Engineer: The target is a bacterial acyl-CoA dehydrogenase family protein, possibly just one domain of it: MRFLPTEEQVAFAEAIDEIVEGAGGADIARSWADGDTAAGLALWEQFAELGLLGLRVSEDEGGFGGSLSDLVVVFERLGYHGIPGPYLETVALLPGLVDAATRGELAAGAIATASVDGVA

The starting design is a 65-residue minibinder: HKLSKEEKEREKAMLVNAYLRMFGKAIKKYEKEYEEGKMSEETVNKLINSYLNDFKTLLEVLKKS

Predicted complex (target, then binder):
């Protein structure tokens, strides 16, 4: 058992499941691949409100202030539902690559393309 | 981040593992959708390629950190 989630992580995972099912479930990925991103973007906005997009952004900067183990739980649920979109970039990579003002925007749901010119 | 070398390597491994678990579950989801006639092979390939591109980005970022 690689990662046994806490009660708070289970609740977060359950919230993700409920939001995805309410937003269209399996149809989200299919429509996204066909160029219809409306459902995926609506899901993105709900995840911003949940704190998912700012998971790795500090509370002082408008984020959730979550841990790497929280990220493992979140990504497992996104994969289970087959959710498309720049979640790896936004949640896991960009917070360490951008300034504080931009981290706040990521947490609020701004979609950004990473500029990875010699980063880290 | 006041992490030791060992802690930094553990975090990188956790992130790679998290991503691979996510990708593996997404593949299973897309394969099921394809088998049920709900998703075309072309659509499945587009979604899988999107994940592969993200993995390449992850590896490049980790190589420099």
């Amino acid at each position: 058992m690689r990662f046994l989630p806490t009660e708070e992580q289970v609740a977060f995972a359950e919230a993700i499941d409920e939001i995805v099912e309410g937003a269209g479930g399996a149809d989200i990925a299919r429509s996204w691949a066909d160029g219809d991103t409306a459902a995926g973007l609506a899901l993105w906005e709900q995840f911003a409100e949940l704190g998912l997009l700012g998971l790795r952004v500090s509370e002082d900067e408008g984020g959730f202030g979550g841990s790497l183990s929280d990220l493992v739980v979140v990504f497992e649920r996104l994969g289970y539902h087959g959710i498309p979109g720049p979640y790896l970039e936004t949640v896991a990579l960009l917070p360490g690559l951008v300034d504080a003002a931009t981290r706040g925007e990521l947490a609020a749901g701004a979609i950004a393309t990473a500029s990875v010119d010699g980063v880290a | 981040h006041k992490l030791s070398k060992e802690e930094k390597e553990r975090e990188k491994a956790m992130l790679v593992n998290a991503y691979l678990r996510m990708f593996g579950k997404a593949i299973k989801k897309y394969e099921k959708e394809y088998e049920e006639g709900k998703m075309s092979e072309e659509t499945v390939n587009k979604l899988i390629n999107s994940y592969l591109n993200d993995f390449k980005t992850l590896l490049e970022v980790l190589k420099k950190s």

How does it sit?

Analyst: Two binder helices lie against the target. The first runs along the target helix from Leu68 to His81 and reaches the loop at Gly82. The second meets target Ala29, Ala33, Ile83, Leu88 and Leu93. All the structures and binding outcomes here come from computation, not measurement.

Engineer: Binder Lys25, in the first helix, forms a salt bridge with target Glu76 and rests against Gly79 and Tyr80. How does p.Lys25Gly look for binding?

Analyst: Promising: predicted binding improves, and this becomes the template, the best design so far and the base for later variants. Gly25 only grazes target Gly79 and Tyr80, while binder Met22 gains target Leu78. Removing the long side chain may let the helices settle together, outweighing the lost salt bridge.

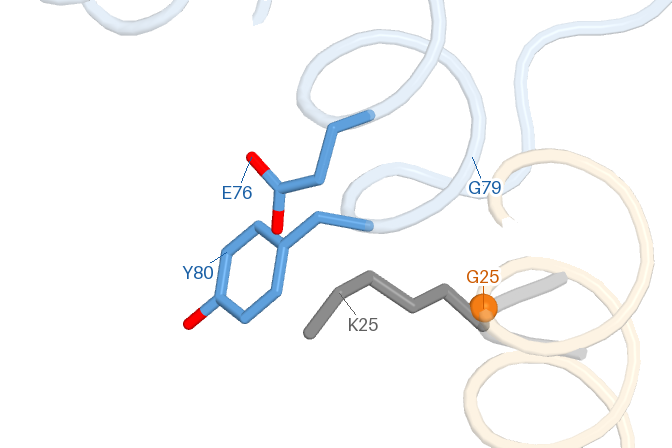
The p.Lys25Gly site by target Glu76, Gly79 and Tyr80, with the old side chain gray, the new one orange and target residues blue. Dashes in these pictures mark polar contacts in a single prediction; some don't hold up in repeat predictions, and the text doesn't count them.

Engineer: Binder Ala18 touches target Val72, and Leu58, in the second helix, touches target Leu88. Is binding worse or better with p.Ala18Pro + p.Leu58Val?

Analyst: Worse, in the prediction. Pro18 meets target Leu71, Val72 and Phe75, and Val58 meets Leu88, Glu89 and Leu93, but binder Glu11 and Leu15 lose target Leu68 and Leu71, respectively. Proline may distort the helix, though either substitution could be responsible.

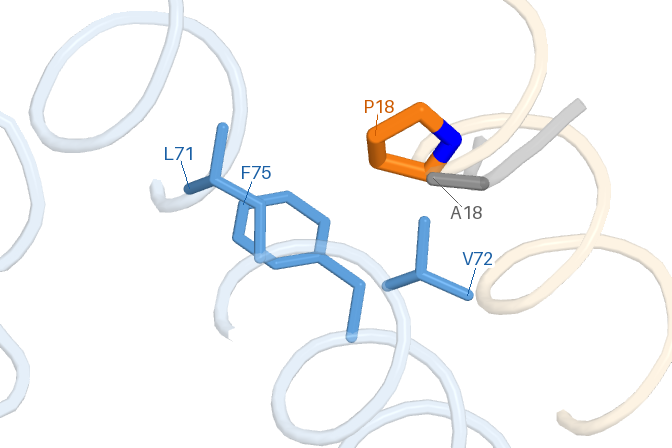
The p.Ala18Pro site with target Leu71, Val72 and Phe75.

Engineer: Binder Glu11 lies against target Leu68, while Asp54 brushes target Gly85 and Leu88. Does p.Glu11Lys + p.Asp54Glu leave binding unchanged?

Analyst: Yes, predicted binding is about the same, so the template stays. Lys11 keeps target Leu68, suggesting that this contact depends more on the side chain's carbon stem than on its charge. Glu54 leans on target Leu88 but nears the like-charged Glu89, which may cancel any gain.

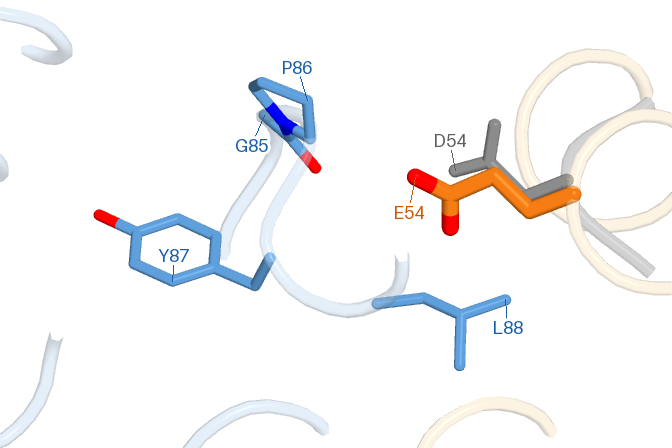
The p.Asp54Glu site with target Gly85, Pro86, Tyr87 and Leu88.

Engineer: Back to binder Ala18, against target Val72. How does p.Ala18Val look for binding?

Analyst: Unremarkable, with predicted binding essentially unchanged. Val18 keeps target Val72 and adds Phe75, while binder Leu15 loses target Leu71. This hydrophobic patch seems to have room for a slightly larger group without rewarding it.

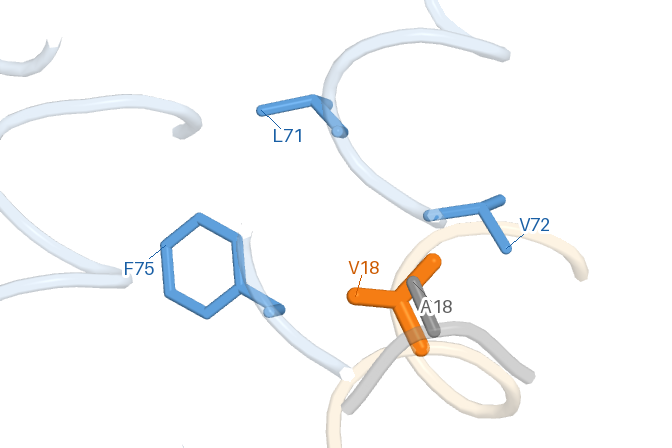
The p.Ala18Val site with target Leu71, Val72 and Phe75.

Engineer: Binder Leu15 contacts target Leu71, and binder Glu33 contacts target Ala26. Is binding worse or better with p.Leu15Ala + p.Glu33Ala?

Analyst: It is predicted to be worse. Neither alanine holds a lasting contact, although binder Ala18 picks up target Leu71 and Phe75. Trimming side chains near both ends of the first helix probably sacrifices useful packing, but the two effects cannot be separated.

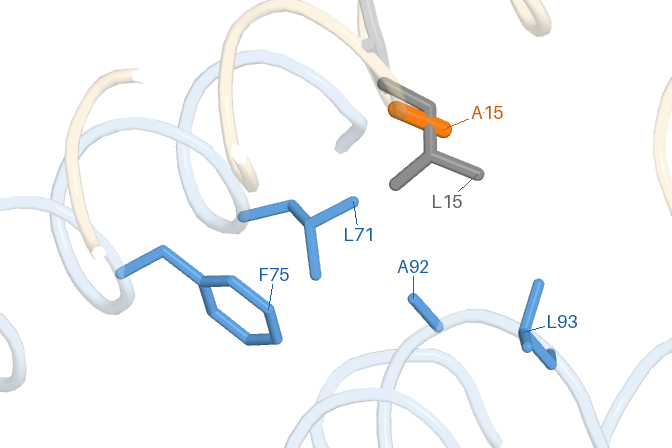
The p.Leu15Ala site with target Leu71, Phe75, Ala92 and Leu93.

Engineer: Binder Arg21, also in the first helix, has no persistent target contact in the template. Does p.Arg21Trp leave binding unchanged?

Analyst: No, computed binding goes down, even though Trp21 lies against target Val72 and Glu76. The contacts alone don't explain that. Possibly a flexible, positive side chain suits the neighborhood of acidic Glu76 better than a bulky ring does.

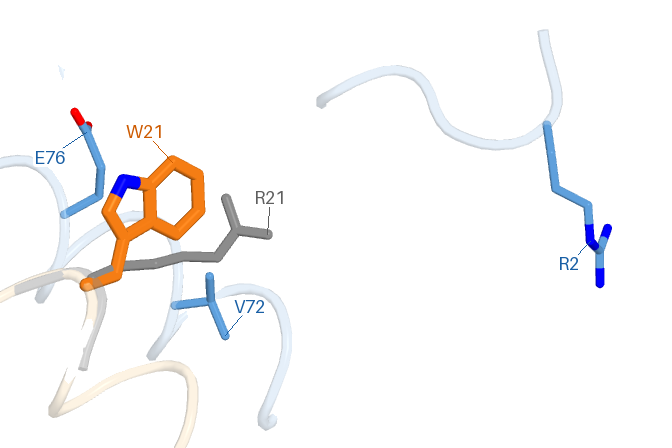
The p.Arg21Trp site with target Arg2, Val72 and Glu76.

Engineer: Binder Met22 nestles against target Phe75, Leu78 and Gly79. How does p.Met22Ile look for binding?

Analyst: Very poor; predicted binding deteriorates sharply. Ile22 touches the same residues, but binder Leu15 loses target Leu71 and binder Ala18 loses target Val72. Isoleucine branches next to the backbone and may prop the helix away where slender, flexible methionine fits. Being hydrophobic is apparently not enough here.

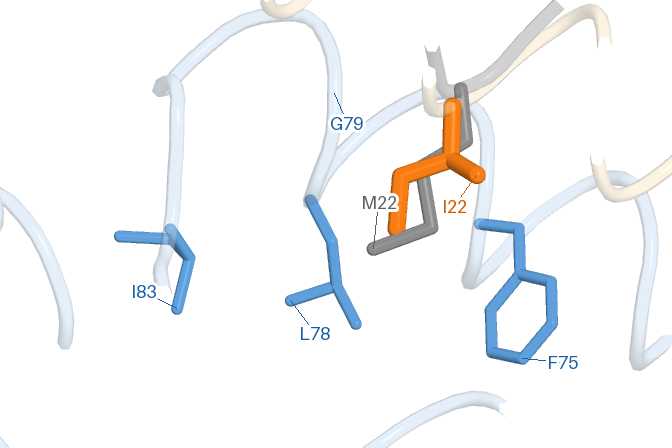
The p.Met22Ile site with target Phe75, Leu78, Gly79 and Ile83.

Engineer: Binder Ala26 makes a backbone-to-backbone hydrogen bond with target Gly79. Is binding worse or better with p.Ala26Ser?

Analyst: Neither; the prediction is about level. Ser26 keeps that bond, which needs no particular side-chain group, and is presumably small enough to preserve the close approach.

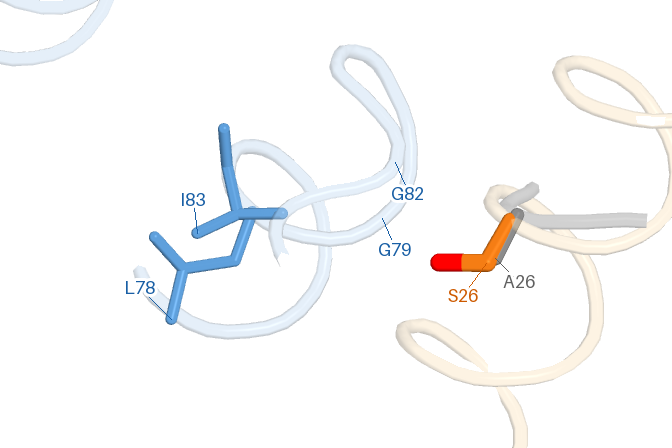
The binder's p.Ala26Ser site with target Leu78, Gly79, Gly82 and Ile83.

Engineer: Binder Tyr30 rests on target Ala29 and Gly82 and hydrogen-bonds to the Gly82 backbone. Lys46, in the second helix, just grazes target Ala33. Does p.Tyr30Ser + p.Lys46Trp leave binding unchanged?

Analyst: No, predicted binding falls steeply, and the variant has no reliable docked position from which to read contacts. Serine may leave a gap where the ring sat, tryptophan may crowd the target, or both.

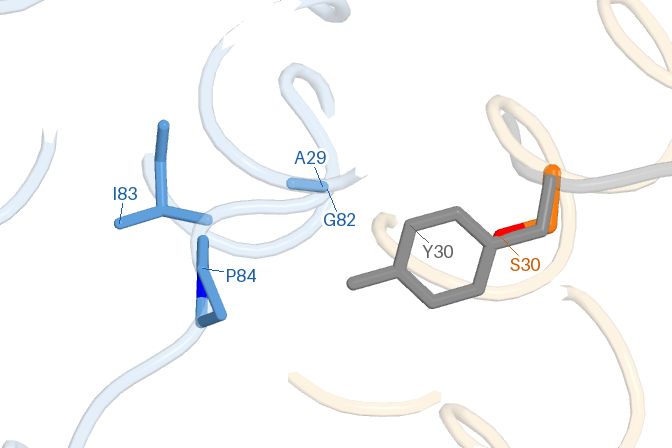
The p.Tyr30Ser site with target Ala29, Gly82, Ile83 and Pro84, the variant being overlaid on the template's pose.

Engineer: Binder Lys29 lies along target His81 and Gly82, next to that same Tyr30 on target Ala29 and Gly82. How does p.Lys29Asn + p.Tyr30Thr look for binding?

Analyst: Very poor, with a large predicted loss. Asn29 keeps only target Gly82, Thr30 has no stable contact, and binder Tyr51 loses its hydrogen bond to the target Ile83 backbone. Both variants that shrink position 30 fare badly, suggesting that its bulk matters, though each carries another substitution.

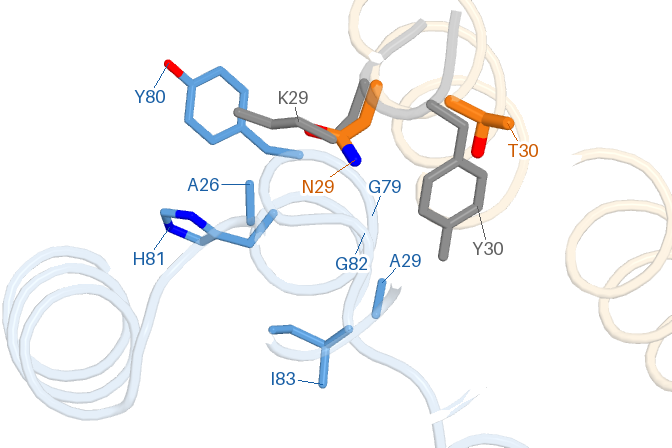
The p.Lys29Asn + p.Tyr30Thr sites with target Ala26, Ala29 and the stretch from Gly79 to Ile83.

Engineer: Binder Leu15 and Ala18 touch target Leu71 and Val72, respectively. Is binding worse or better with p.Leu15Gln + p.Ala18Arg?

Analyst: Far worse, as modelled, and no dependable binding arrangement emerges. A polar amide and a long, charged side chain would both be costly to bury against this hydrophobic patch. Their separate shares are unknown.

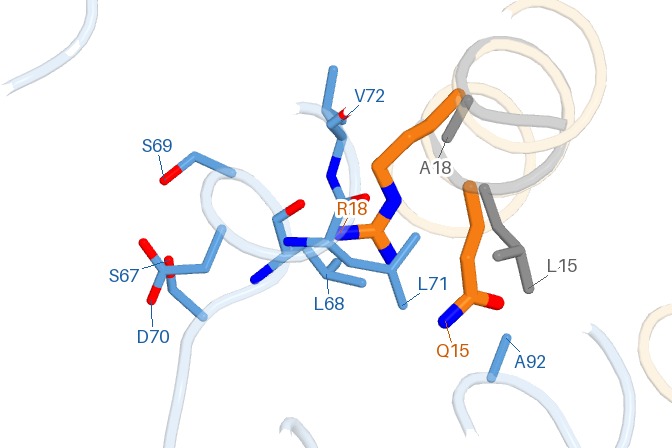
The p.Leu15Gln + p.Ala18Arg sites, overlaid on the template's pose, with target Leu68, Leu71, Val72 and Ala92.

Engineer: Binder Tyr30 again, with its packing on target Ala29 and Gly82 and its hydrogen bond to Gly82. Does p.Tyr30Phe leave binding unchanged?

Analyst: Yes, predicted binding holds roughly steady, and the template keeps tyrosine. Phe30 still covers target Gly82, without the hydrogen bond or the Ala29 contact. Alongside the serine and threonine variants, this suggests that the ring matters more than the hydroxyl.

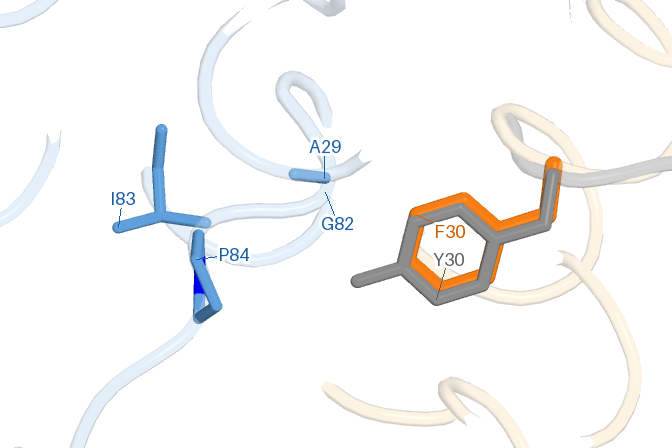
The p.Tyr30Phe site with target Ala29, Gly82, Ile83 and Pro84.

Engineer: Binder Tyr19 leans on target Leu88, while Ser50, in the second helix, has no regular target partner. How does p.Tyr19Gln + p.Ser50Glu look for binding?

Analyst: Promising: predicted binding improves, and both substitutions enter the template. Gln19 keeps target Leu88, and Glu50 hydrogen-bonds to target Trp32, whose ring NH suits a carboxylate. Binder Ala18 also gains target Leu71 and Phe75, as Leu15 leaves Leu71. The new bond is a plausible contributor, but neither substitution is tested alone.

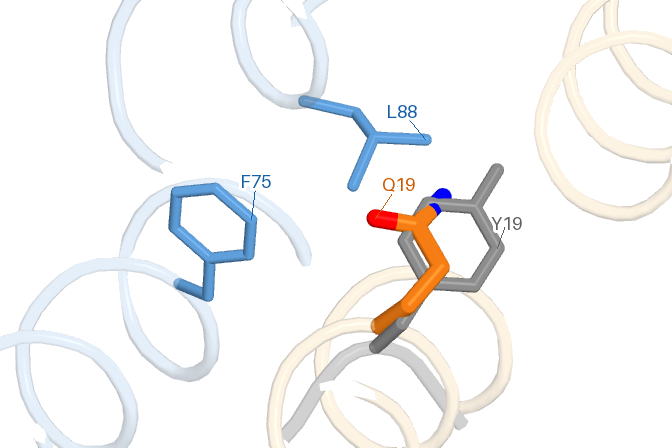
The p.Tyr19Gln site with target Phe75 and Leu88.

Engineer: Binder Asn17 only skims target Val72, and Glu60, in the second helix, makes no steady contact. Is binding worse or better with p.Asn17Lys + p.Glu60Ser?

Analyst: Better, by prediction, and this pair is carried forward too. Lys17 settles against target Val72, Ser60 stays clear of the target, and binder Leu58 gains target Leu88. Lysine's longer stem may help, as may a more positive binder facing an acidic target, so the credit remains undivided.

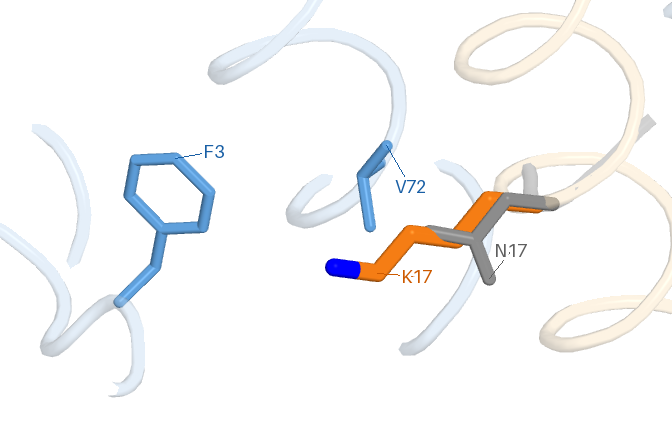
The p.Asn17Lys site with target Phe3 and Val72.

Engineer: In this template, binder Leu15 touches target Leu68, and binder Lys29 touches target His81 and Gly82. Does p.Leu15Ile + p.Lys29Phe leave binding unchanged?

Analyst: Yes, the computed result is much the same, so neither is kept. Ile15 shifts to target Ala92 and Leu93. Phe29 retains its partners and adds target Ala26, which binder Glu33 loses. This looks like an exchange of comparable contacts.

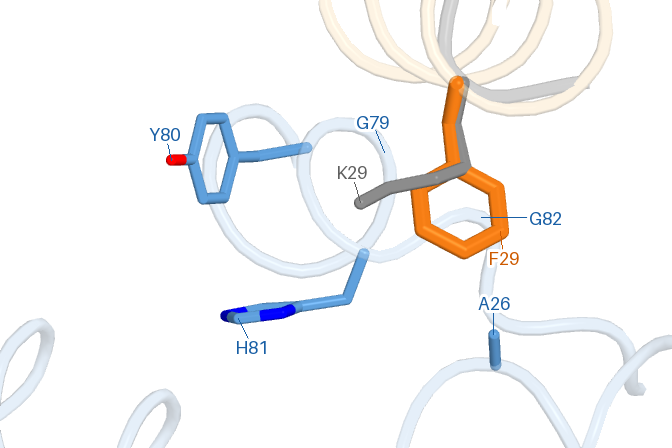
The p.Lys29Phe site with target Ala26, Gly79, Tyr80, His81 and Gly82.

Engineer: Met39, in the binder's connecting loop, rests on target Arg30, while binder Leu62 has no sustained target contact. How does p.Met39Ile + p.Leu62Phe look for binding?

Analyst: Poor; predicted binding deteriorates. Ile39 still touches target Arg30, and Phe62 finds no partner. Binder Glu33 loses both its salt bridge to target Arg30 and its contact with target Ala26, and binder Val61 loses target Leu93. Either substitution might disturb how the helices sit.

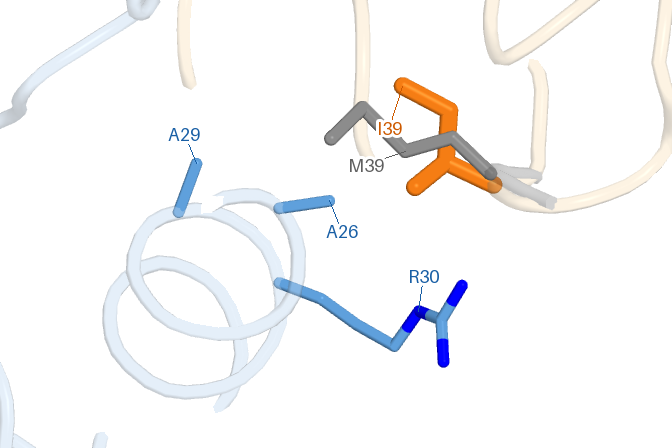
The p.Met39Ile site with target Ala26, Ala29 and Arg30.

Engineer: Which design comes out best overall?

Analyst: The one carrying p.Asn17Lys + p.Tyr19Gln + p.Lys25Gly + p.Ser50Glu + p.Glu60Ser. It is predicted to bind far better than the starting design, with a confidently modelled interface: HKLSKEEKEREKAMLVKAQLRMFGGAIKKYEKEYEEGKMSEETVNKLINEYLNDFKTLLSVLKKS

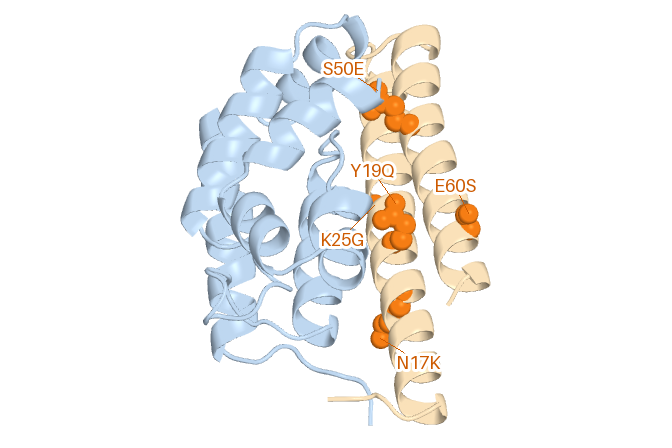
The final complex, with the target pale blue, the binder pale orange and side chains that differ from the start as orange spheres.

Engineer: What does this target want from a binder?

Analyst: The predictions favor a helix fitted closely along target Leu68 to Gly82. On the binder, that means a sizeable hydrophobic residue at 15, alanine or valine at 18, and methionine at 22 against target Phe75 and Leu78. They favor glycine over lysine at 25, a small residue at 26 where the backbone bonds to target Gly79, and an aromatic ring at 30 over target Gly82.

Around that core, the best model has binder Lys17 on target Val72, Gln19 on target Leu88, Glu50 bonded to target Trp32, Glu33 paired with target Arg30, and Tyr51 bonded to the target Ile83 backbone, though none of these is tested alone.

The clearest things to avoid are isoleucine at binder position 22 and tryptophan at 21. Paired substitutions also argue against proline or arginine at 18, alanine or glutamine at 15, and small residues at 30. Added contacts do not by themselves improve predicted binding; the shape has to fit.